The target was PanM, the aspartate 1-decarboxylase autocleavage activator from Providencia.

Target sequence: MRLTIIPLVNPTEHQYQDLDKIWPDQNKEKRIQPFDETNLIYAARFNDRLLAAAKVTINQTQGVIADFCVREVTRRRGVGLYLLQEILRVHPDVSVWQFKFDGLDEKQIQVMHAFLTTCGFHATSQTGVWEFKIGHLDEIK

Starting minibinder sequence: SKKEKVKIMLKIVEYLVKKYLGKLSPKEAARKIDEELEKGMFKLFGDDEDVDDIFLFLVMSELREKVRRMFRENGIDLGPNFEFYSNQ

Here is the predicted structure of the unmutated complex.
Amino acid sequence: MRLTIIPLVNPTEHQYQDLDKIWPDQNKEKRIQPFDETNLIYAARFNDRLLAAAKVTINQTQGVIADFCVREVTRRRGVGLYLLQEILRVHPDVSVWQFKFDGLDEKQIQVMHAFLTTCGFHATSQTGVWEFKIGHLDEIK
Amino acid sequence: SKKEKVKIMLKIVEYLVKKYLGKLSPKEAARKIDEELEKGMFKLFGDDEDVDDIFLFLVMSELREKVRRMFRENGIDLGPNFEFYSNQ
Repeated sequence: MRLTIIPLVNPTEHQYQDLDKIWPDQNKEKRIQPFDETNLIYAARFNDRLLAAAKVTINQTQGVIADFCVREVTRRRGVGLYLLQEILRVHPDVSVWQFKFDGLDEKQIQVMHAFLTTCGFHATSQTGVWEFKIGHLDEIK
Repeated sequence: SKKEKVKIMLKIVEYLVKKYLGKLSPKEAARKIDEELEKGMFKLFGDDEDVDDIFLFLVMSELREKVRRMFRENGIDLGPNFEFYSNQ
């Protein structure tokens, strides 16, 4: 009974059904992309259920996280935090992360801002784009 | 009932924390408690076809939160995702 973060490669029909609950407003073509080194989908799995997912694009030392969503009934239980932490951990060569979000109401935006602040992300001048810079020069205090 | 089984599991948390906290290192105690909680969940809910994985997740989340609270009451901060750092 542990939450695991997995890359989605050839999702099962059951996993597609869970993705419909995570991303109800996306069509099937947008939900699933072929796994490769630069275009990834990560999901939080508990037993045979997906509780959260995010899309990740890697370009050398730069990473973009988009469509980050936790199923409503499982929110505020550490799922989102673990998903984000594991994405960063499994891509140690990425030095700059962007987190992009849109389509949130005012309450959801407040929750997202608090979440990203807790994870060490900082707002940029672009609405709905936050950044986290991971330097190997983190020796500075 | 499901409610009574959850109450039993919450009491088991208290028993396990008292059993292991101070007997093992904080990290080892937390890992052992989490393992025994999982076994208890299988015993109480394992044969119940009406219990889905979302319910199991929510119950485990509540139990793990109680473990964190009891450790914090004893001056130990396990952190928000201690259950994810097992060697398994």

Every structure and every statement about binding here came from computation, not from experiment.

The first design made the edits F57E and L58G in the binder's third helix. Phe57 had rested against the target's Phe46, Leu51, Thr74, Arg77 and Val79, and Leu58 against its Arg77. With these edits, the predicted association deteriorated sharply, and no reliable pose emerged. A carboxylate probably suited that largely nonpolar pocket poorly, though glycine could also have weakened the helix.

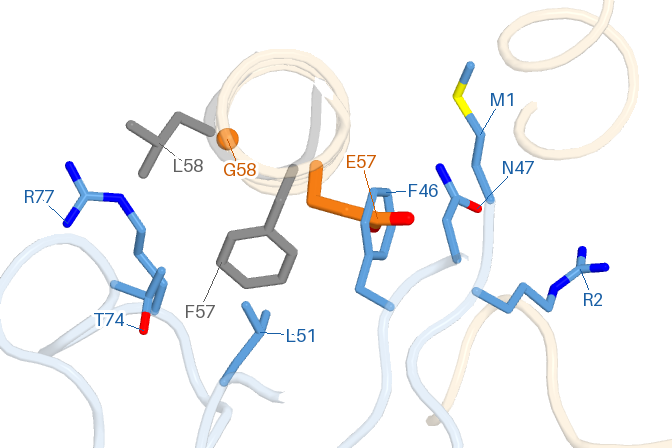
F57E and L58G laid onto the earlier pose near the target's Phe46, Leu51 and Arg77, with old side chains gray, new ones orange and target residues blue. In every panel, a dashed line is a polar contact in that particular model; some don't hold up in repeat predictions, and the text doesn't count them.

The next design paired F42V with F57L. Phe42, in the binder's second helix, had touched the target's Met1, while Phe57 occupied the pocket beside the target's Phe46. After these edits, the predicted affinity was far lower, and the binder could not be placed with confidence. Both residues stayed hydrophobic, so lost size or shape may have mattered.

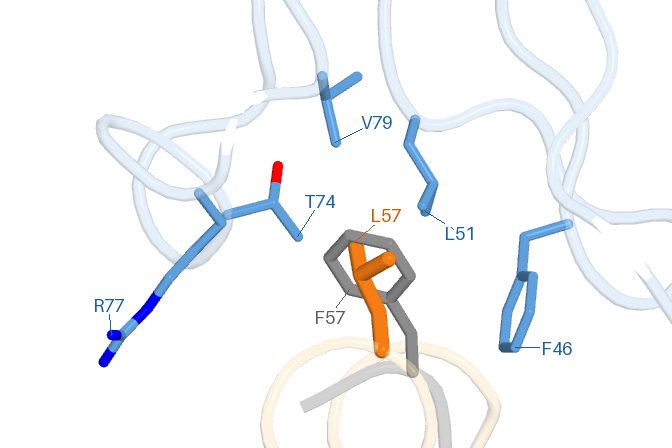
F57L among the target's Phe46, Leu51, Thr74, Arg77 and Val79.

D53L changed a third-helix aspartate that had hydrogen-bonded to the target's Asn47 and lain against its Asn47 and Arg49. All told, this variant was predicted to bind much more weakly, with no dependable pose. Leucine's side chain cannot hydrogen-bond, which suggested that this target loop needed a polar partner.

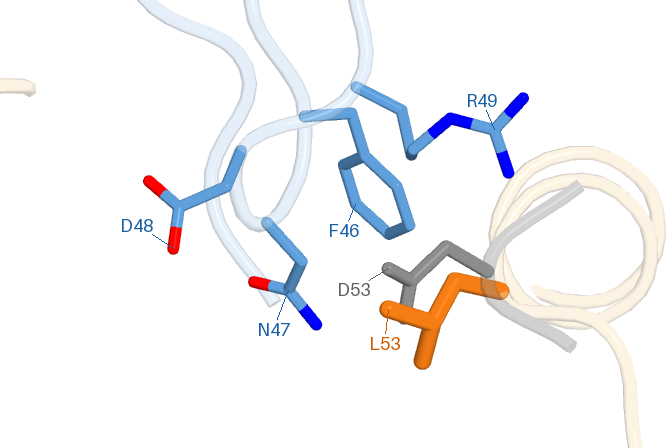
D53L beside the target's Asn47, Asp48 and Arg49.

M41Y and F84L came together. The binder's Met41 had touched the target's Met1, and Phe84, in the fourth helix, the target's Leu3 and Tyr82. With these edits, the modelled association seemed to hold, and neither was kept. Leu84 reached the same partners, apparently supplying enough nonpolar surface. Tyr41 found no lasting contact, and the binder's Glu38 and Arg64 lost their hydrogen bonds to the target's Met1 backbone.

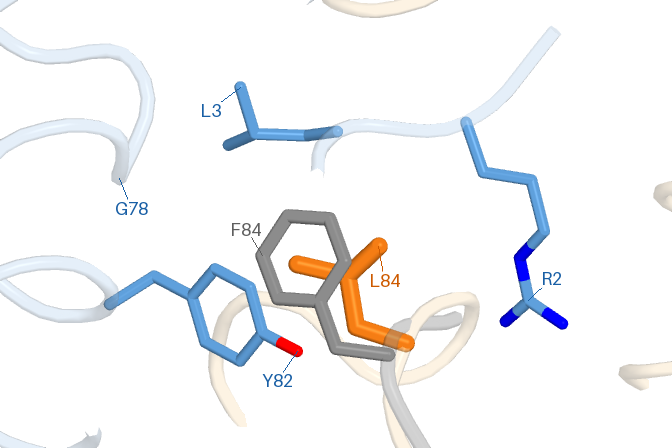
F84L near the target's Leu3 and Tyr82.

Another design combined D53Q, at the binder's contact with the target's Asn47 and Arg49, with E83A, where the fourth-helix glutamate had made a backbone hydrogen bond to the target's Arg2. After these edits, the predicted affinity was about the same, and the starting design stayed ahead by default. Gln53 and Ala83 preserved those interactions. Position 53 therefore seemed to need hydrogen bonding more than negative charge.

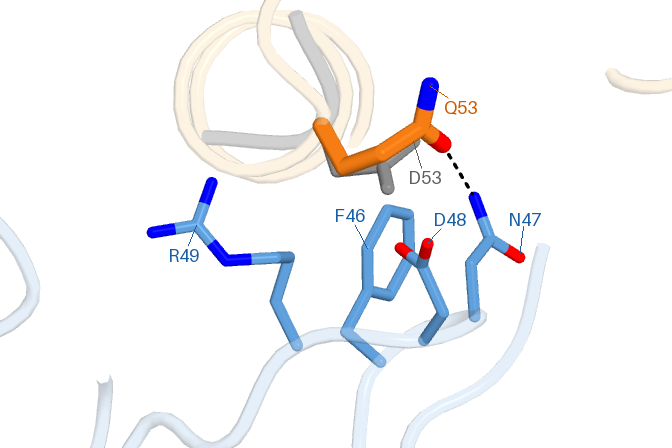
D53Q beside the target's Asn47 and Arg49.

I54V and L58E both altered the binder's third helix, where Ile54 had leaned on the target's Arg49 and Thr74, and Leu58 on its Arg77. All told, the variant was expected to bind far more weakly, and its placement was uncertain. Either edit could have removed useful nonpolar packing, and an acid near the target's arginine did not rescue the pair.

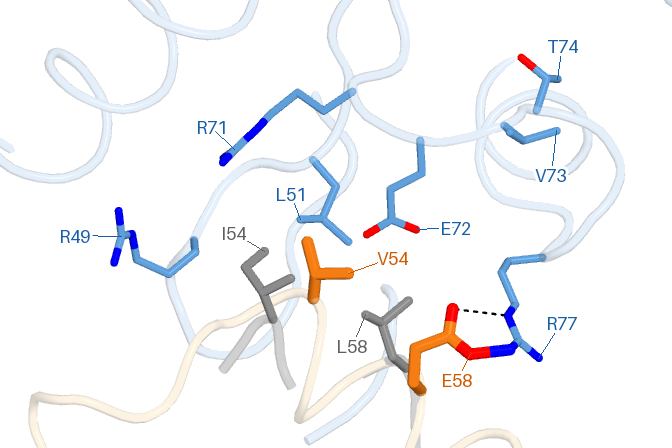
I54V and L58E near the target's Arg49, Thr74 and Arg77.

N81D and Y85M followed. The binder's loop residue Asn81 had only grazed the target's Gly78, Leu81, Tyr82 and Gln85, and its Tyr85 had just brushed the target's Gln85. With these edits, the predicted association deteriorated, leaving no trustworthy pose. Such faint original contacts did not explain the loss.

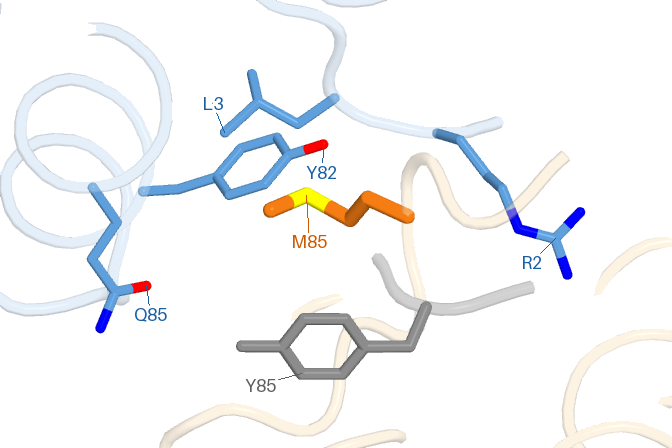
Y85M laid onto the earlier pose near the target's Tyr82 and Gln85.

The next design joined F84Y with Q88R. The binder's Phe84 had lain on the target's Leu3 and Tyr82, while its terminal Gln88 had scarcely reached the target's Arg2. After these edits, the predicted affinity was higher, and this became the best design so far. Tyr84 kept both partners and added the target's Arg2. Arg88 hydrogen-bonded to the target's Tyr82 and formed a salt bridge with its Glu86, despite lying against the like-charged Arg89. Either edit could have supplied the gain.

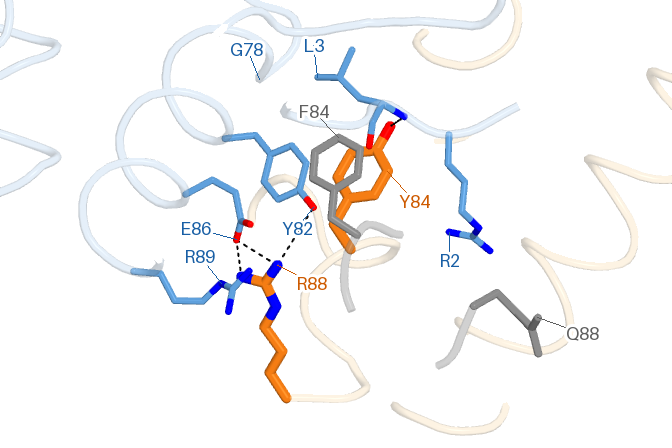
F84Y and Q88R with the target's Arg2, Leu3, Tyr82, Glu86 and Arg89.

On that background, E38Q neutralized a second-helix glutamate that had hydrogen-bonded to the target's Met1 backbone and both touched and formed a salt bridge with its Arg2. All told, the variant was predicted to bind about as well, and it was not adopted. Gln38 kept the hydrogen bond and settled against Met1, so the salt bridge appeared dispensable.

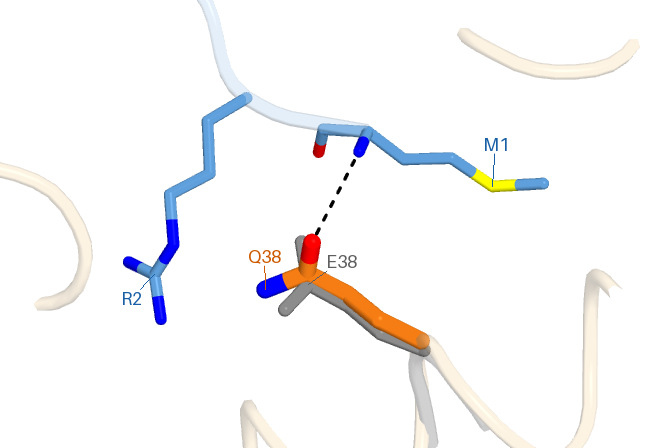
E38Q beside the target's Met1 and Arg2.

E38Q was then tried with K3E, again replacing the glutamate facing the target's Met1 and Arg2, along with a first-helix lysine that had no stable target contact. With these edits, the computed association seemed to hold, and both were set aside. The binder's Gln38 behaved as before, and Glu3 did not engage the target, which probably explained why reversing that charge mattered little.

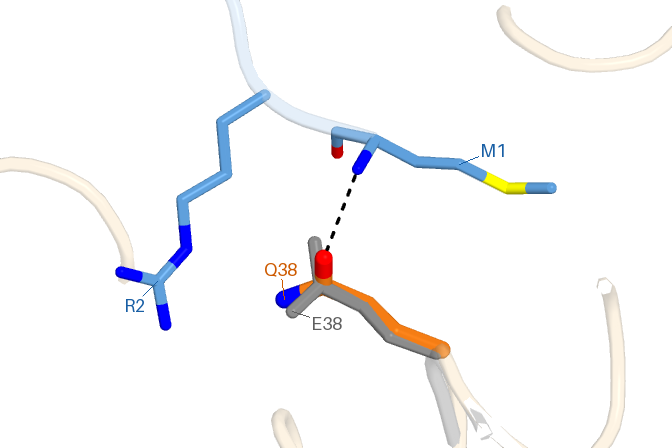
E38Q from the paired design, beside the target's Met1 and Arg2.

V13A and F42E changed the binder's Val13, a first-helix residue without a lasting target contact, and Phe42, which had rested on the target's Met1. After these edits, the predicted affinity was essentially unchanged, and neither was retained. Ala13 remained uninvolved, and Glu42 only skimmed Met1. The ring at 42 thus seemed optional, making F57L the likelier culprit in the earlier F42V pairing.

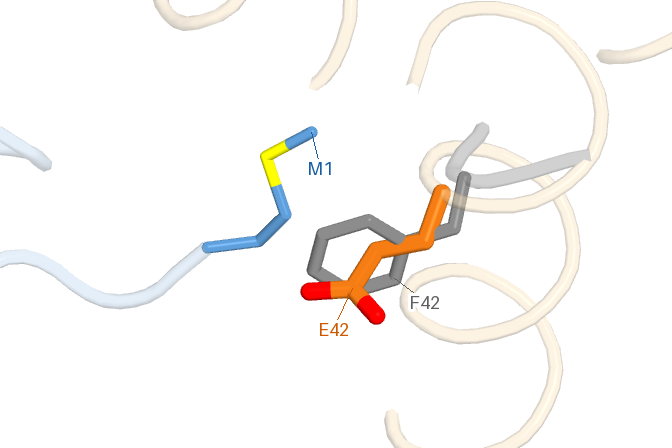
F42E near the target's Met1.

L56F and L58Q returned to the binder's third helix. Leu56 had contacted the target's Met1 and Phe46, and Leu58 its Arg77. All told, this variant was predicted to bind much more weakly and had no convincing pose. The larger ring may have crowded the interface, or glutamine may have packed poorly. Every replacement of Leu58 had accompanied a large loss, but none was tested alone.

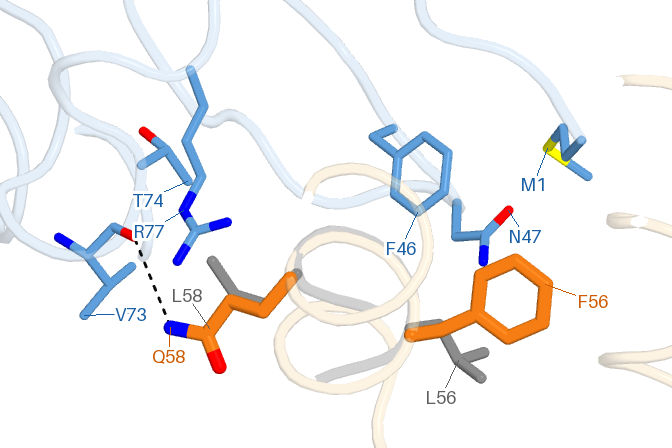
L56F and L58Q near the target's Met1, Phe46 and Arg77.

F57Y was combined with R64E in the same helix. The binder's Phe57 had filled the pocket between the target's Phe46 and Val79, while Arg64 had hydrogen-bonded to the target's Met1 backbone and sat near its like-charged Arg2. With these edits, the modelled association deteriorated greatly, and no pose was secure. The pocket may not have accommodated even an added hydroxyl, although the charge reversal at 64 could also have been responsible.

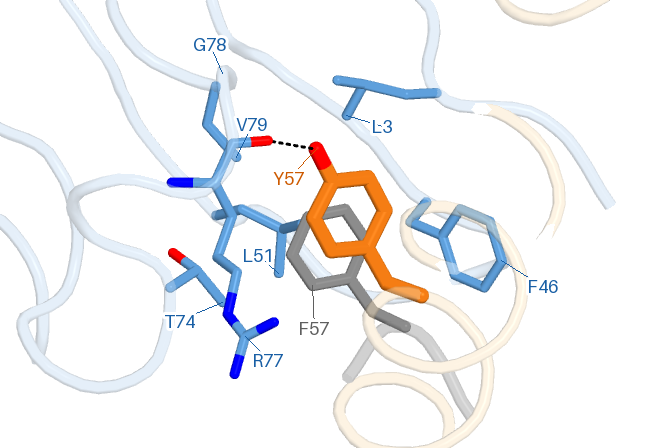
F57Y among the target's Phe46, Leu51, Thr74, Arg77 and Val79.

E83F replaced the binder glutamate that had made a backbone hydrogen bond to the target's Arg2. After this edit, the predicted affinity was higher, giving a new best design so far. Phe83 itself had no steady contact with the target, and the binder's Asp34 and Glu38 lost their salt bridges to Arg2. However, the binder's Tyr84 now hydrogen-bonded to the target's Arg77 backbone and pressed against its Gly78. The benefit was probably indirect, perhaps through a reseating of the fourth helix.

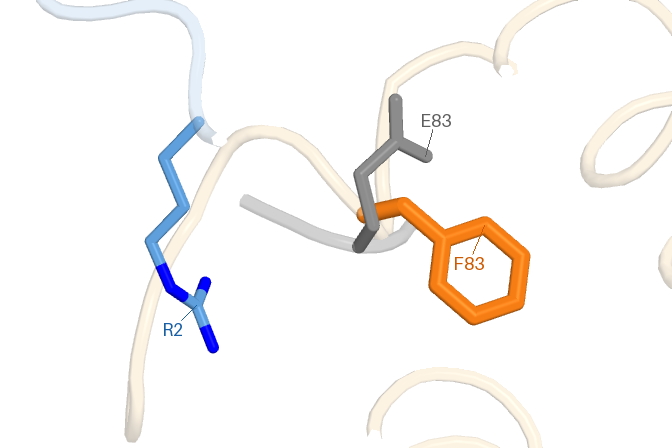
E83F near the target's Arg2.

Y84F and Y85F removed neighboring hydroxyls from that design. The binder's Tyr84 had touched the target's Leu3, Gly78 and Tyr82, with hydrogen bonds to the Arg77 backbone and, through its own backbone, to Tyr82. The binder's Tyr85 had lain on the target's Tyr82 and hydrogen-bonded to its Gln85. All told, the variant was expected to bind far more weakly. Both rings still met Tyr82, and Phe84 kept Leu3, but those hydrogen bonds vanished, and the binder's Asn81 shifted from the target's Gly78 to its Gln85. The hydroxyls, singly or together, seemed to position this end of the binder.

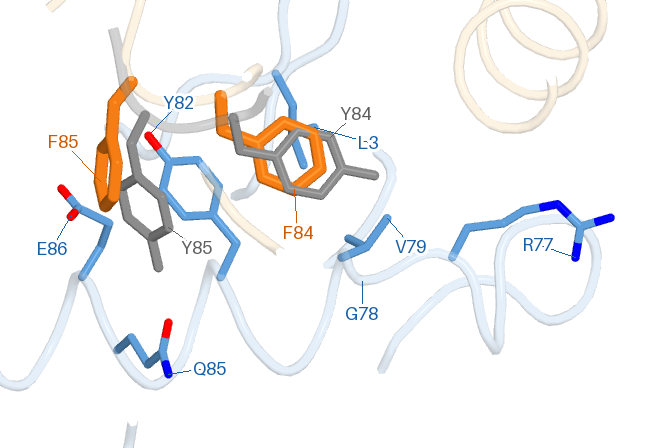
Y84F and Y85F with the target's Leu3, Arg77, Gly78, Tyr82 and Gln85.

N81R changed the binder's loop asparagine, which by then sat against the target's Gly78 and hydrogen-bonded to its backbone. With this edit, the predicted association deteriorated steeply. Arg81 made only glancing contact with the target's Tyr82 and Gln85, while the binder's Ser61 and Tyr84 lost their packing on the target's Arg77 and Gly78, respectively. A compact, neutral amide apparently suited this site, consistent with the earlier loss involving N81D.

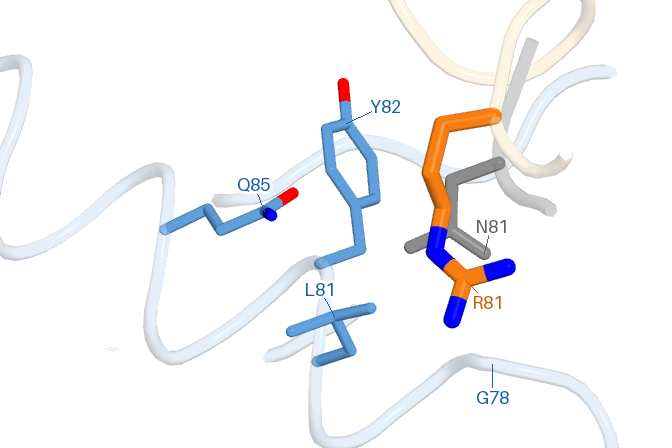
N81R near the target's Gly78, Tyr82 and Gln85.

E38Q was next paired with R64Y. The binder's Glu38 and Arg64 had both hydrogen-bonded to the target's Met1 backbone, and Glu38 had also rested against that residue. After these edits, the predicted affinity was higher, and both were kept. Gln38 retained its contacts and reached the target's Arg2, Tyr64 hydrogen-bonded to Arg2, and the binder's Asp34 regained its salt bridge there. Removing a positive charge near Arg2 plausibly helped. E38Q had been neutral earlier, which pointed toward R64Y, but neither edit was isolated on this background.

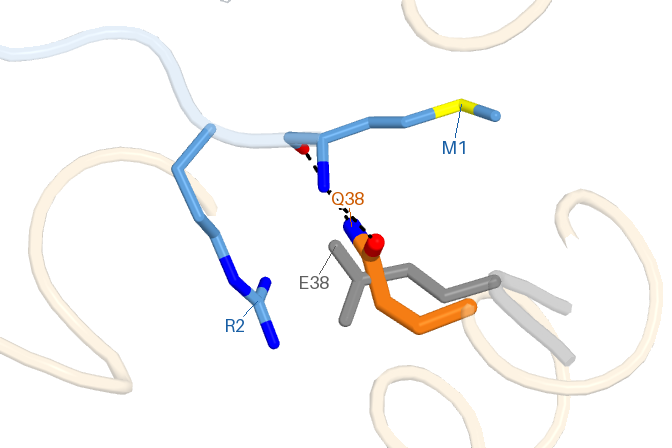
E38Q beside the target's Met1 and Arg2.

That design was the best overall. It carried E38Q, R64Y, E83F, F84Y and Q88R, had a confidently modelled interface, and was predicted to bind far better than the start.

Final sequence: SKKEKVKIMLKIVEYLVKKYLGKLSPKEAARKIDEELQKGMFKLFGDDEDVDDIFLFLVMSELYEKVRRMFRENGIDLGPNFFYYSNR

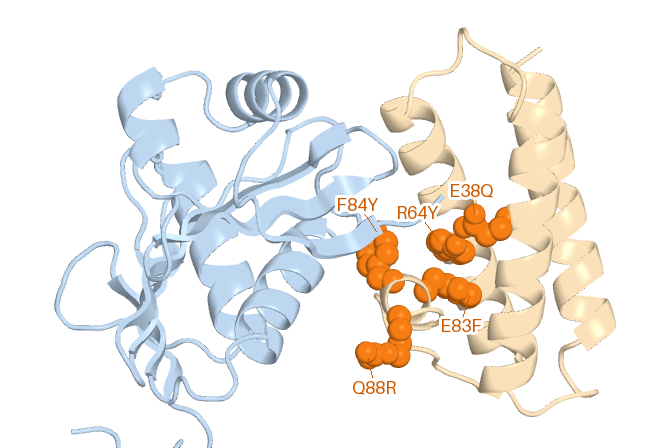
The whole final complex, with the target pale blue, the binder pale orange and side chains that differ from the start as orange spheres.

The predictions favored a nonpolar face on the binder's third helix, with Phe57 in the pocket formed by the target's Phe46, Leu51, Thr74, Arg77 and Val79, flanked by the binder's Ile54, Leu56 and Leu58. Every design that altered these positions fared much worse, though always with paired edits. Binder position 53 needed a hydrogen-bonding side chain, aspartate or glutamine, for the target's Asn47.

Near the target's Gly78 and Tyr82, the predictions favored the binder's Asn81, Tyr84 and Tyr85, apparently helped indirectly by Phe83. The binder's Arg88 was less certain, since its salt bridge did not persist in the final model. At the target's Met1 and Arg2, the preferred combination was the binder's Asp34, Gln38 and Tyr64, while binder positions 41 and 42 tolerated change. The predictions argued against leucine at 53, charge at 81, reshaping the nonpolar core of the interface, and removing both hydroxyls at 84 and 85.